User: The target is a recombinase from unclassified Candidatus Absconditabacteria.

Target sequence: MKKKKTAGPTRSKLVQKLDQVFSVYIRLLVADKDGYITCPLCGARVHWTKAHNMHFITRSVYKYRRDEKNCHAGCVKCNVILHGNYIVYTRRMQRKYGEILVDEMINDRQIMKIATSSLQEMIDHYQSMVDELKRTKGL

Starting nanobody, numbered sequentially along the chain: QVQLQESGGGLVQAGGSLRLSCAASGSTSPFDSMGWYRQAPGKQREFVAISTDGITIYAGSVKGRFTISRDNAKNTVYLQMNSLEPEDTAVYYCNVLYNNKLYWGQGTQVTVSA

Predicted starting complex, target first:
Amino acid sequence: MKKKKTAGPTRSKLVQKLDQVFSVYIRLLVADKDGYITCPLCGARVHWTKAHNMHFITRSVYKYRRDEKNCHAGCVKCNVILHGNYIVYTRRMQRKYGEILVDEMINDRQIMKIATSSLQEMIDHYQSMVDELKRTKGL
Amino acid sequence: QVQLQESGGGLVQAGGSLRLSCAASGSTSPFDSMGWYRQAPGKQREFVAISTDGITIYAGSVKGRFTISRDNAKNTVYLQMNSLEPEDTAVYYCNVLYNNKLYWGQGTQVTVSA
């Protein structure tokens, strides 16, 4: 039984790395020159290193897990204590993107499969953007 | 299927300008991002510029000289390259992000002579 029936540690580690670099990317995108984000749900000002990558459509839905329209830097109160603050979150999403897109996201049942080679390519992509955002913003 | 058509590459003297274009087709909704990478001989492909949801990001080596723009109605991304230097010599690749996958163009050669 030297065969690979098991999901290799390499794929699992690539998924973890991609989630990590994507979270940094989302938080750095909106950080100001001092490194602070403004939570879009409550307005709290939070340093990007303490901010959470909030998901409107849950992380378990792979199609949206790393979708920039679905992911926002926010505070621990909204994300954890208020369990995502979804009444406010839904209204903000509708205001920004319209009801049609939001309804499509909520009702989407497509299964997304991502090849292992695509994982590494996406890691490199987001890592490049993270590096440039840190340089540009002095963070 | 997403298809990308690049144009605008060529030979130019240092200090000159070029404008690259990339027209994308094969999607039923706007692309999540459209951008440019480049690869010089013997080097890894490196980031140049990207346009996402109205935000632009530039590599430090091109900031101030290159400008990315996009026309969402035409699904086209542009790279205006000014003050070109020999170090900008590379194959330039258009890319788009659509449905959690990166798509790449065939590349267009940009050569900057001293």

Every structure and binding outcome here comes from computation rather than experiment.

Is it correct that a design with arginine in place of Tyr58 and asparagine in place of Leu102 outperforms the starting nanobody?

Expert: Incorrect; it is predicted to underperform badly. Tyr58 in CDR2 only grazes the target's Glu132 and Thr136, while Leu102 in CDR3 rests against its Glu121 and His125. The variant has no reliable pose. Losing leucine's nonpolar surface may matter, but the two effects can't be separated.

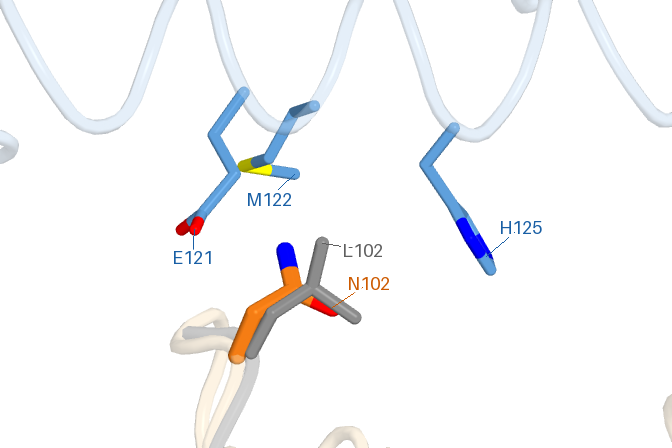
Asparagine in place of Leu102, overlaid on the parent's pose near Glu121, Met122 and His125, with the old side chain gray, the new one orange and target residues blue. These views use one predicted model apiece and draw its polar contacts as dashes; the text goes by what most predictions agree on, which may be fewer bonds.

User: With lysine in place of Thr52 and glutamate in place of Ile55, would binding stay the same?

Expert: No, predicted binding falls sharply. In the parent, these CDR2 residues lie against the target's Glu68 and Leu29 respectively. The variant finds no convincing placement, perhaps because a charge suits leucine poorly or lysine needs more room.

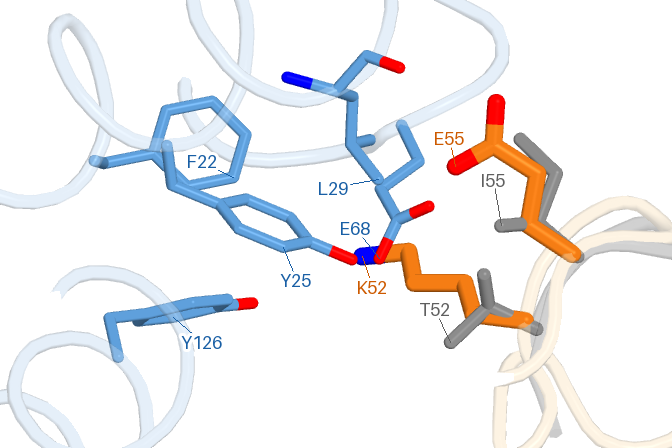
Lysine in place of Thr52 and glutamate in place of Ile55, overlaid on the parent's pose near Tyr25, Leu29 and Glu68.

User: Claim: glutamate in place of Asp32 makes a better binder. Agree or disagree?

Expert: Disagree; the prediction is about equal. This CDR1 aspartate sits near the target's negatively charged Asp67. Glutamate is longer but leaves the same two like charges together.

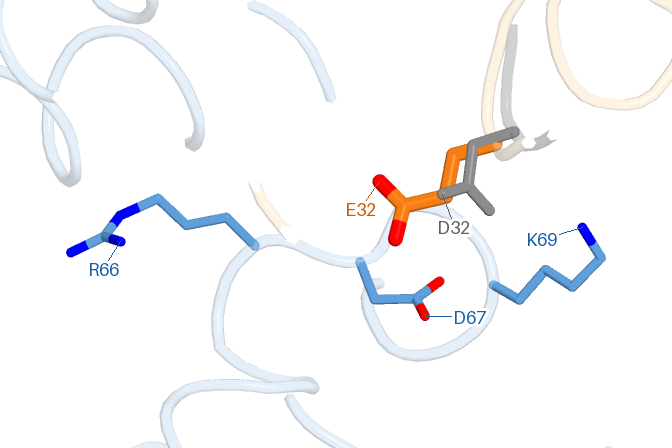
Glutamate in place of Asp32, beside the target's Arg66, Asp67 and Lys69.

User: Does glycine in place of Asn100, with phenylalanine in place of Leu102, help or hurt?

Expert: The pair is a large predicted liability. Asn100 in CDR3 hydrogen-bonds to the backbone of the target's Lys63 and leans on its Ile114. The variant has no dependable pose. Glycine removes that side chain and may loosen the loop, though phenylalanine could contribute too.

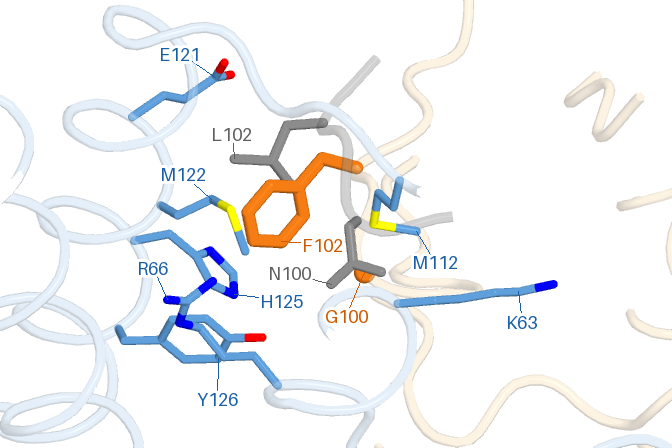
Glycine in place of Asn100 and phenylalanine in place of Leu102, near the target's Lys63, Met112, Glu121 and His125.

User: Is it correct that phenylalanine in place of Tyr58, with isoleucine in place of Leu102, outperforms the parent?

Expert: Incorrect; it underperforms in the prediction. Phe58 brushes the target's Glu132 and Thr136 as tyrosine does. Ile102 keeps the target's Glu121 and His125 and adds Met122, while the binder's Thr52 gains a hydrogen bond to Glu68. These contacts don't explain the decline.

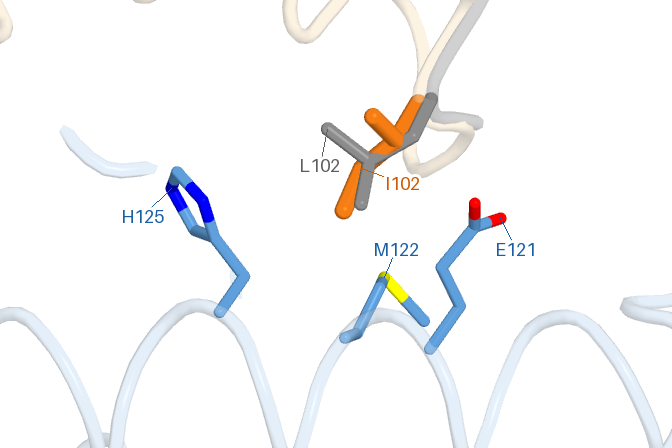
Isoleucine in place of Leu102, beside the target's Glu121, Met122 and His125.

User: If arginine in place of Leu97 were the only difference, would binding remain the same?

Expert: No, it is expected to drop steeply. Leu97 in CDR3 makes only light contact with the target's Tyr126, yet arginine leaves no credible pose. The site may suit a medium-sized nonpolar residue better than a long, charged one.

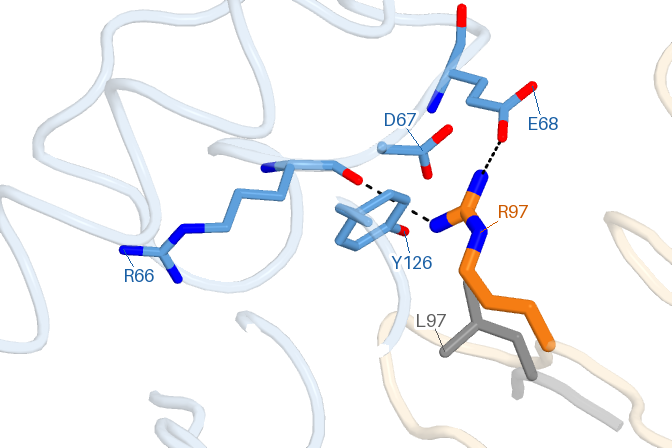
Arginine in place of Leu97, near the target's Arg66, Asp67, Glu68 and Tyr126.

User: Claim: threonine in place of Ile55 makes a better binder. Agree or disagree?

Expert: Agree, it is predicted to bind better, and it becomes the parent. Threonine sits against the target's Leu29 just as isoleucine does. A smaller side chain may fit more easily, though the contacts show no clear cause.

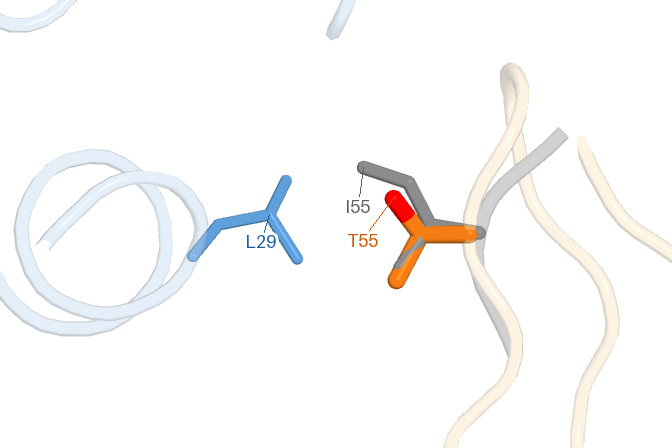
Threonine in place of Ile55, beside the target's Leu29.

User: Does lysine in place of Ser33 improve binding, or is it a liability?

Expert: It's a serious liability in the model. Ser33 in CDR1 has no lasting contact with the target, and lysine yields no trustworthy pose to show what goes wrong.

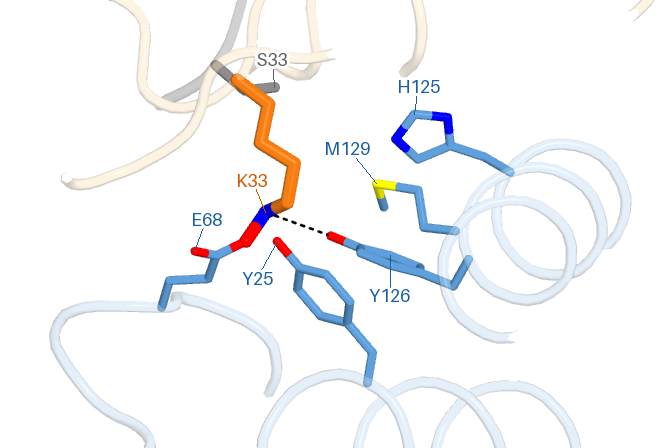
Lysine in place of Ser33, near the target's Glu68, His125, Tyr126 and Met129.

User: Is it correct that threonine in place of Asp32, with arginine in place of Leu102, outperforms the parent?

Expert: Incorrect; predicted binding is far weaker. Threonine removes the charge near the target's Asp67, but arginine replaces a leucine nestled against its Glu121, Met122 and His125. No reliable pose emerges, so pairing arginine with that glutamate remains only a possibility.

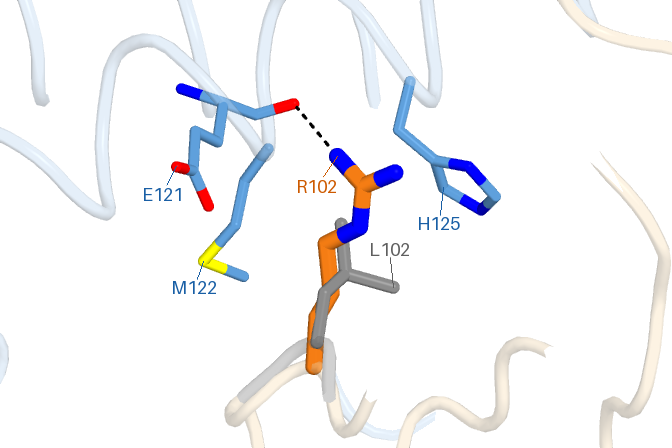
Arginine in place of Leu102, near the target's Glu121, Met122 and His125.

User: With lysine in place of Ser33 and phenylalanine in place of Leu102, would binding remain the same?

Expert: Yes, about the same by prediction, so the parent stays. Lys33 now forms a salt bridge with the target's Glu68, and both hydrogen-bonds to and rests on its His125. Phe102 keeps leucine's partners. The binder's Ile50 and Leu97 gain packing on His125 and Met122 respectively, while its Phe47 loses Ser128. Since lysine alone fares so poorly, phenylalanine appears to compensate for it.

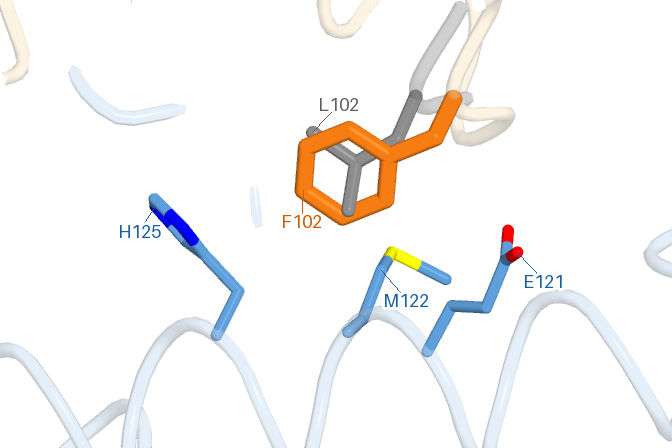
Phenylalanine in place of Leu102, beside the target's Glu121, Met122 and His125.

User: Claim: proline in place of Ile50, with alanine in place of Leu97, makes a better binder. Agree or disagree?

Expert: Disagree; it is modelled to bind much worse. In the parent, Ile50 in CDR2 lies on the target's Met129, and Leu97 skims its Met122 and Tyr126. The variant docks differently, with Pro50 on the target's Val80 and Ile81 and Ala97 just reaching its Tyr86. Reduced nonpolar bulk or a backbone distorted by proline could undo the original fit.

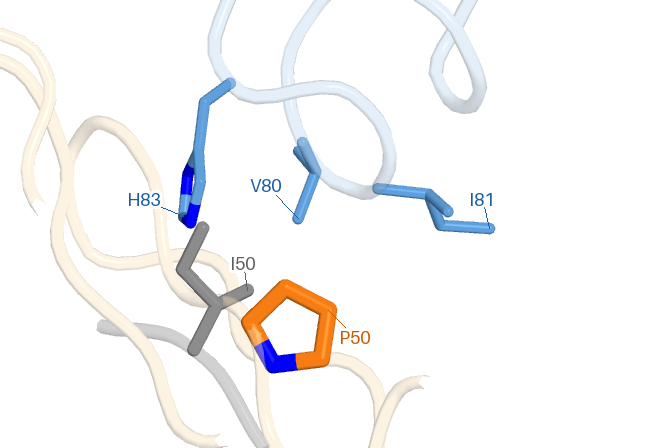
Proline in place of Ile50, with the parent overlaid on the new pose near Val80, Ile81 and His83.

User: Does isoleucine in place of Thr52, with arginine in place of Leu97, help or hurt?

Expert: It hurts predicted binding greatly. Thr52 lightly touches the target's Tyr25 and Glu68 in the parent, and the variant has no convincing pose. Arg97 does similar damage alone in the starting design, so this says little about isoleucine.

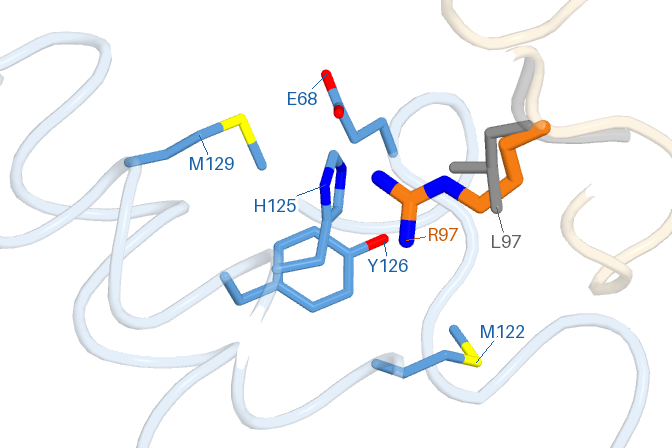
Arginine in place of Leu97, overlaid on the parent's pose near Glu68, Met122 and Tyr126.

User: Is it correct that tyrosine in place of Leu97, with glutamine in place of Asn100, outperforms the parent?

Expert: Incorrect; it falls far short in the prediction, with no dependable pose. Asn100 bonds to the target's Lys63 backbone and sits against its Met112 and Ile114. Glutamine's extra carbon could misplace the amide, or tyrosine could fit poorly beside the target's Met122 and Tyr126.

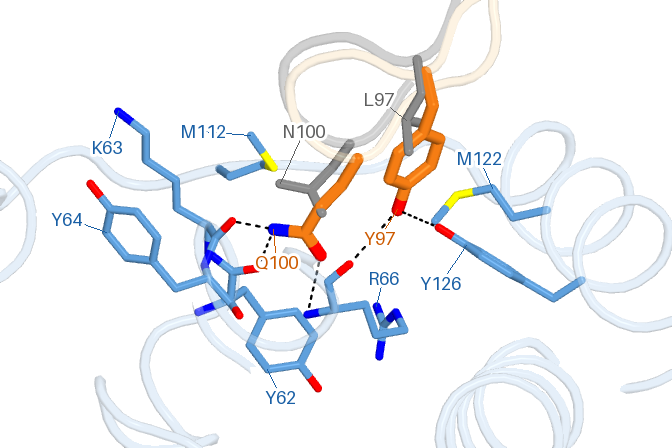
Glutamine in place of Asn100 and tyrosine in place of Leu97, near the target's Lys63, Met112, Met122 and Tyr126.

User: With glutamate in place of Ile50 and alanine in place of Thr55, would binding stay the same?

Expert: No, predicted binding increases, and this becomes the parent. Glu50 keeps the contact with the target's Met129 and adds packing and a hydrogen bond to its His125, which the binder's Tyr37 now also presses against. Ala55 only grazes the target's Leu29. Either the new bond or the smaller residue could account for the gain.

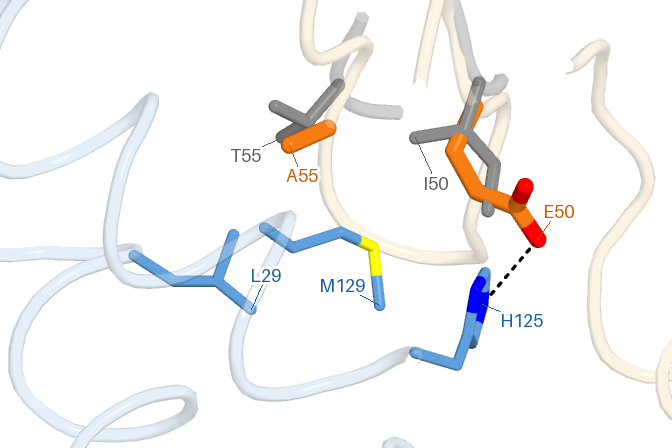
Glutamate in place of Ile50 and alanine in place of Thr55, beside the target's Leu29, His125 and Met129.

User: Claim: tryptophan in place of Leu97, with tyrosine in place of Leu102, makes a better binder. Agree or disagree?

Expert: Disagree; it is expected to bind far worse, and no credible pose appears. Both leucines face the target helix carrying Glu121, Met122, His125 and Tyr126, where two large rings may be too much to accommodate.

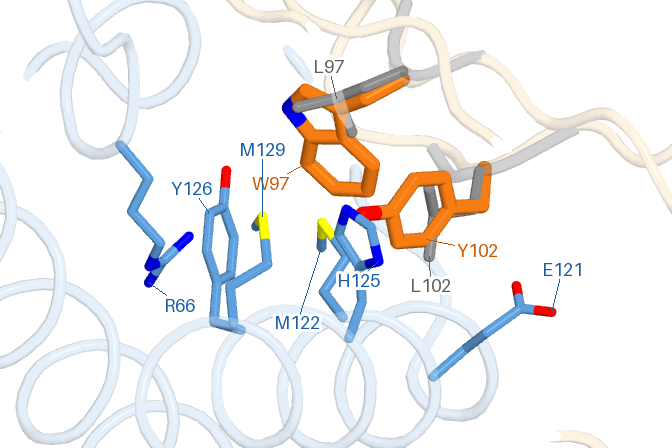
Tyrosine in place of Leu102 and tryptophan in place of Leu97, overlaid on the parent's pose near Glu121, Met122, His125 and Tyr126.

User: Does threonine in place of Ala55, with tyrosine in place of Leu97, improve binding, or is it a liability?

Expert: It's a major predicted liability. Thr55 regains packing on the target's Leu29, while Tyr97 lies on its Met122 and Tyr126 and hydrogen-bonds to the Arg66 backbone. The binder's Asp32 replaces Asp53 in a salt bridge with the target's Lys69. Binder Asn100 gains a bond to the Tyr62 backbone but loses Met112, and Glu50 loses its packing on His125. Tyrosine may be displacing its neighbors, though it isn't tested alone.

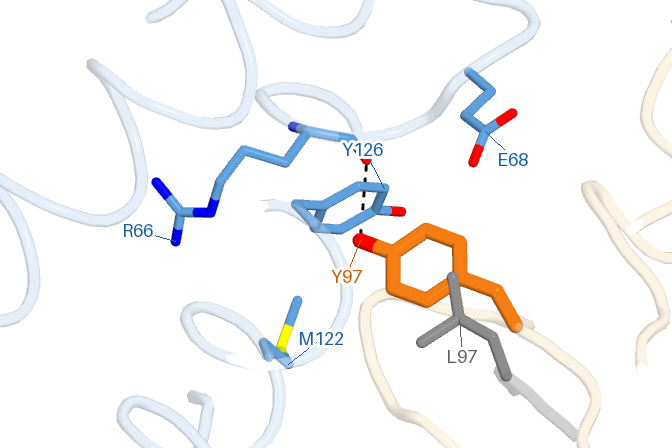
Tyrosine in place of Leu97, near the target's Arg66, Glu68, Met122 and Tyr126.

User: Is it correct that isoleucine in place of Thr28, with isoleucine in place of Glu50, outperforms the parent?

Expert: Correct; it is predicted to do better and is carried forward. Residue 28 in CDR1 has no steady target contact either way. Ile50 keeps the target's Met129 but gives up His125. The binder's Phe31 now settles on the target's Tyr97 and Leu101, and Ser33 replaces Thr52 in hydrogen-bonding to Glu68. Binder Asp32 is no longer near the target's Asp67, and Asp53 loses its bridge to Lys69. CDR1 may be repositioned, but neither substitution can take sole credit.

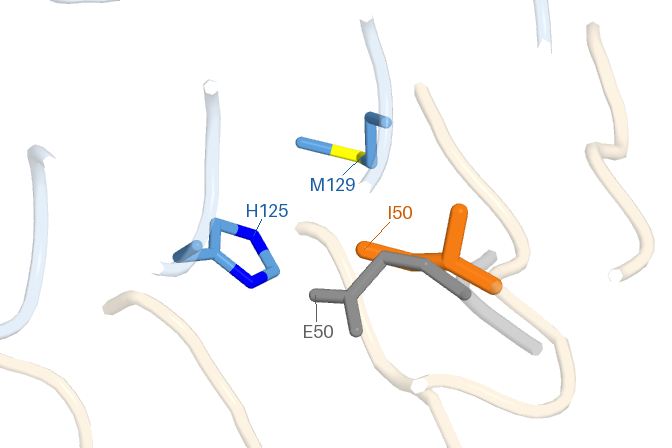
Isoleucine in place of Glu50, beside the target's His125 and Met129.

User: Which design is best overall?

Expert: This last one, predicted to bind far better than the start, with a confidently modelled interface. It differs only by isoleucine in place of Thr28 and alanine in place of Ile55.

Final sequence: QVQLQESGGGLVQAGGSLRLSCAASGSISPFDSMGWYRQAPGKQREFVAISTDGATIYAGSVKGRFTISRDNAKNTVYLQMNSLEPEDTAVYYCNVLYNNKLYWGQGTQVTVSA

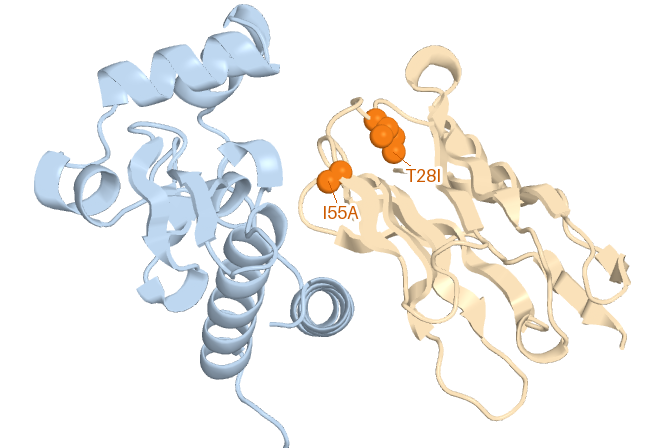
The whole final complex, with the target pale blue, the binder pale orange and side chains that differ from the start as orange spheres.

User: What does this target want from a binder?

Expert: The predictions favor mostly nonpolar side chains along the target helix spanning Glu121 to Leu133. The binder's Leu102 covers Glu121 and His125, Leu97 covers Met122 and Tyr126, and Phe47, Ile50 and Ile57 gather around Met129. Its aromatic Phe31 meets the target's Tyr97 and Leu101.

Polar groups complete the modelled fit. From binder to target, Ser33 bonds to Glu68, Tyr37 to His125, the Gly60 backbone to Glu132 and Asn100 to the Lys63 backbone, while Asp53 forms a salt bridge with Lys96. The binder's Asn99 and Asn100 also rest on the target's Met112.

The predictions favor a small, uncharged residue at binder position 55, and isoleucine at 28 at least alongside Ile50. They disfavor Arg97 and, on its own, Lys33. Every design replacing Leu97 or Asn100 fares much worse, and none replacing Leu102 improves, though nearly all carry a second substitution. Extra contacts alone don't guarantee better predicted binding.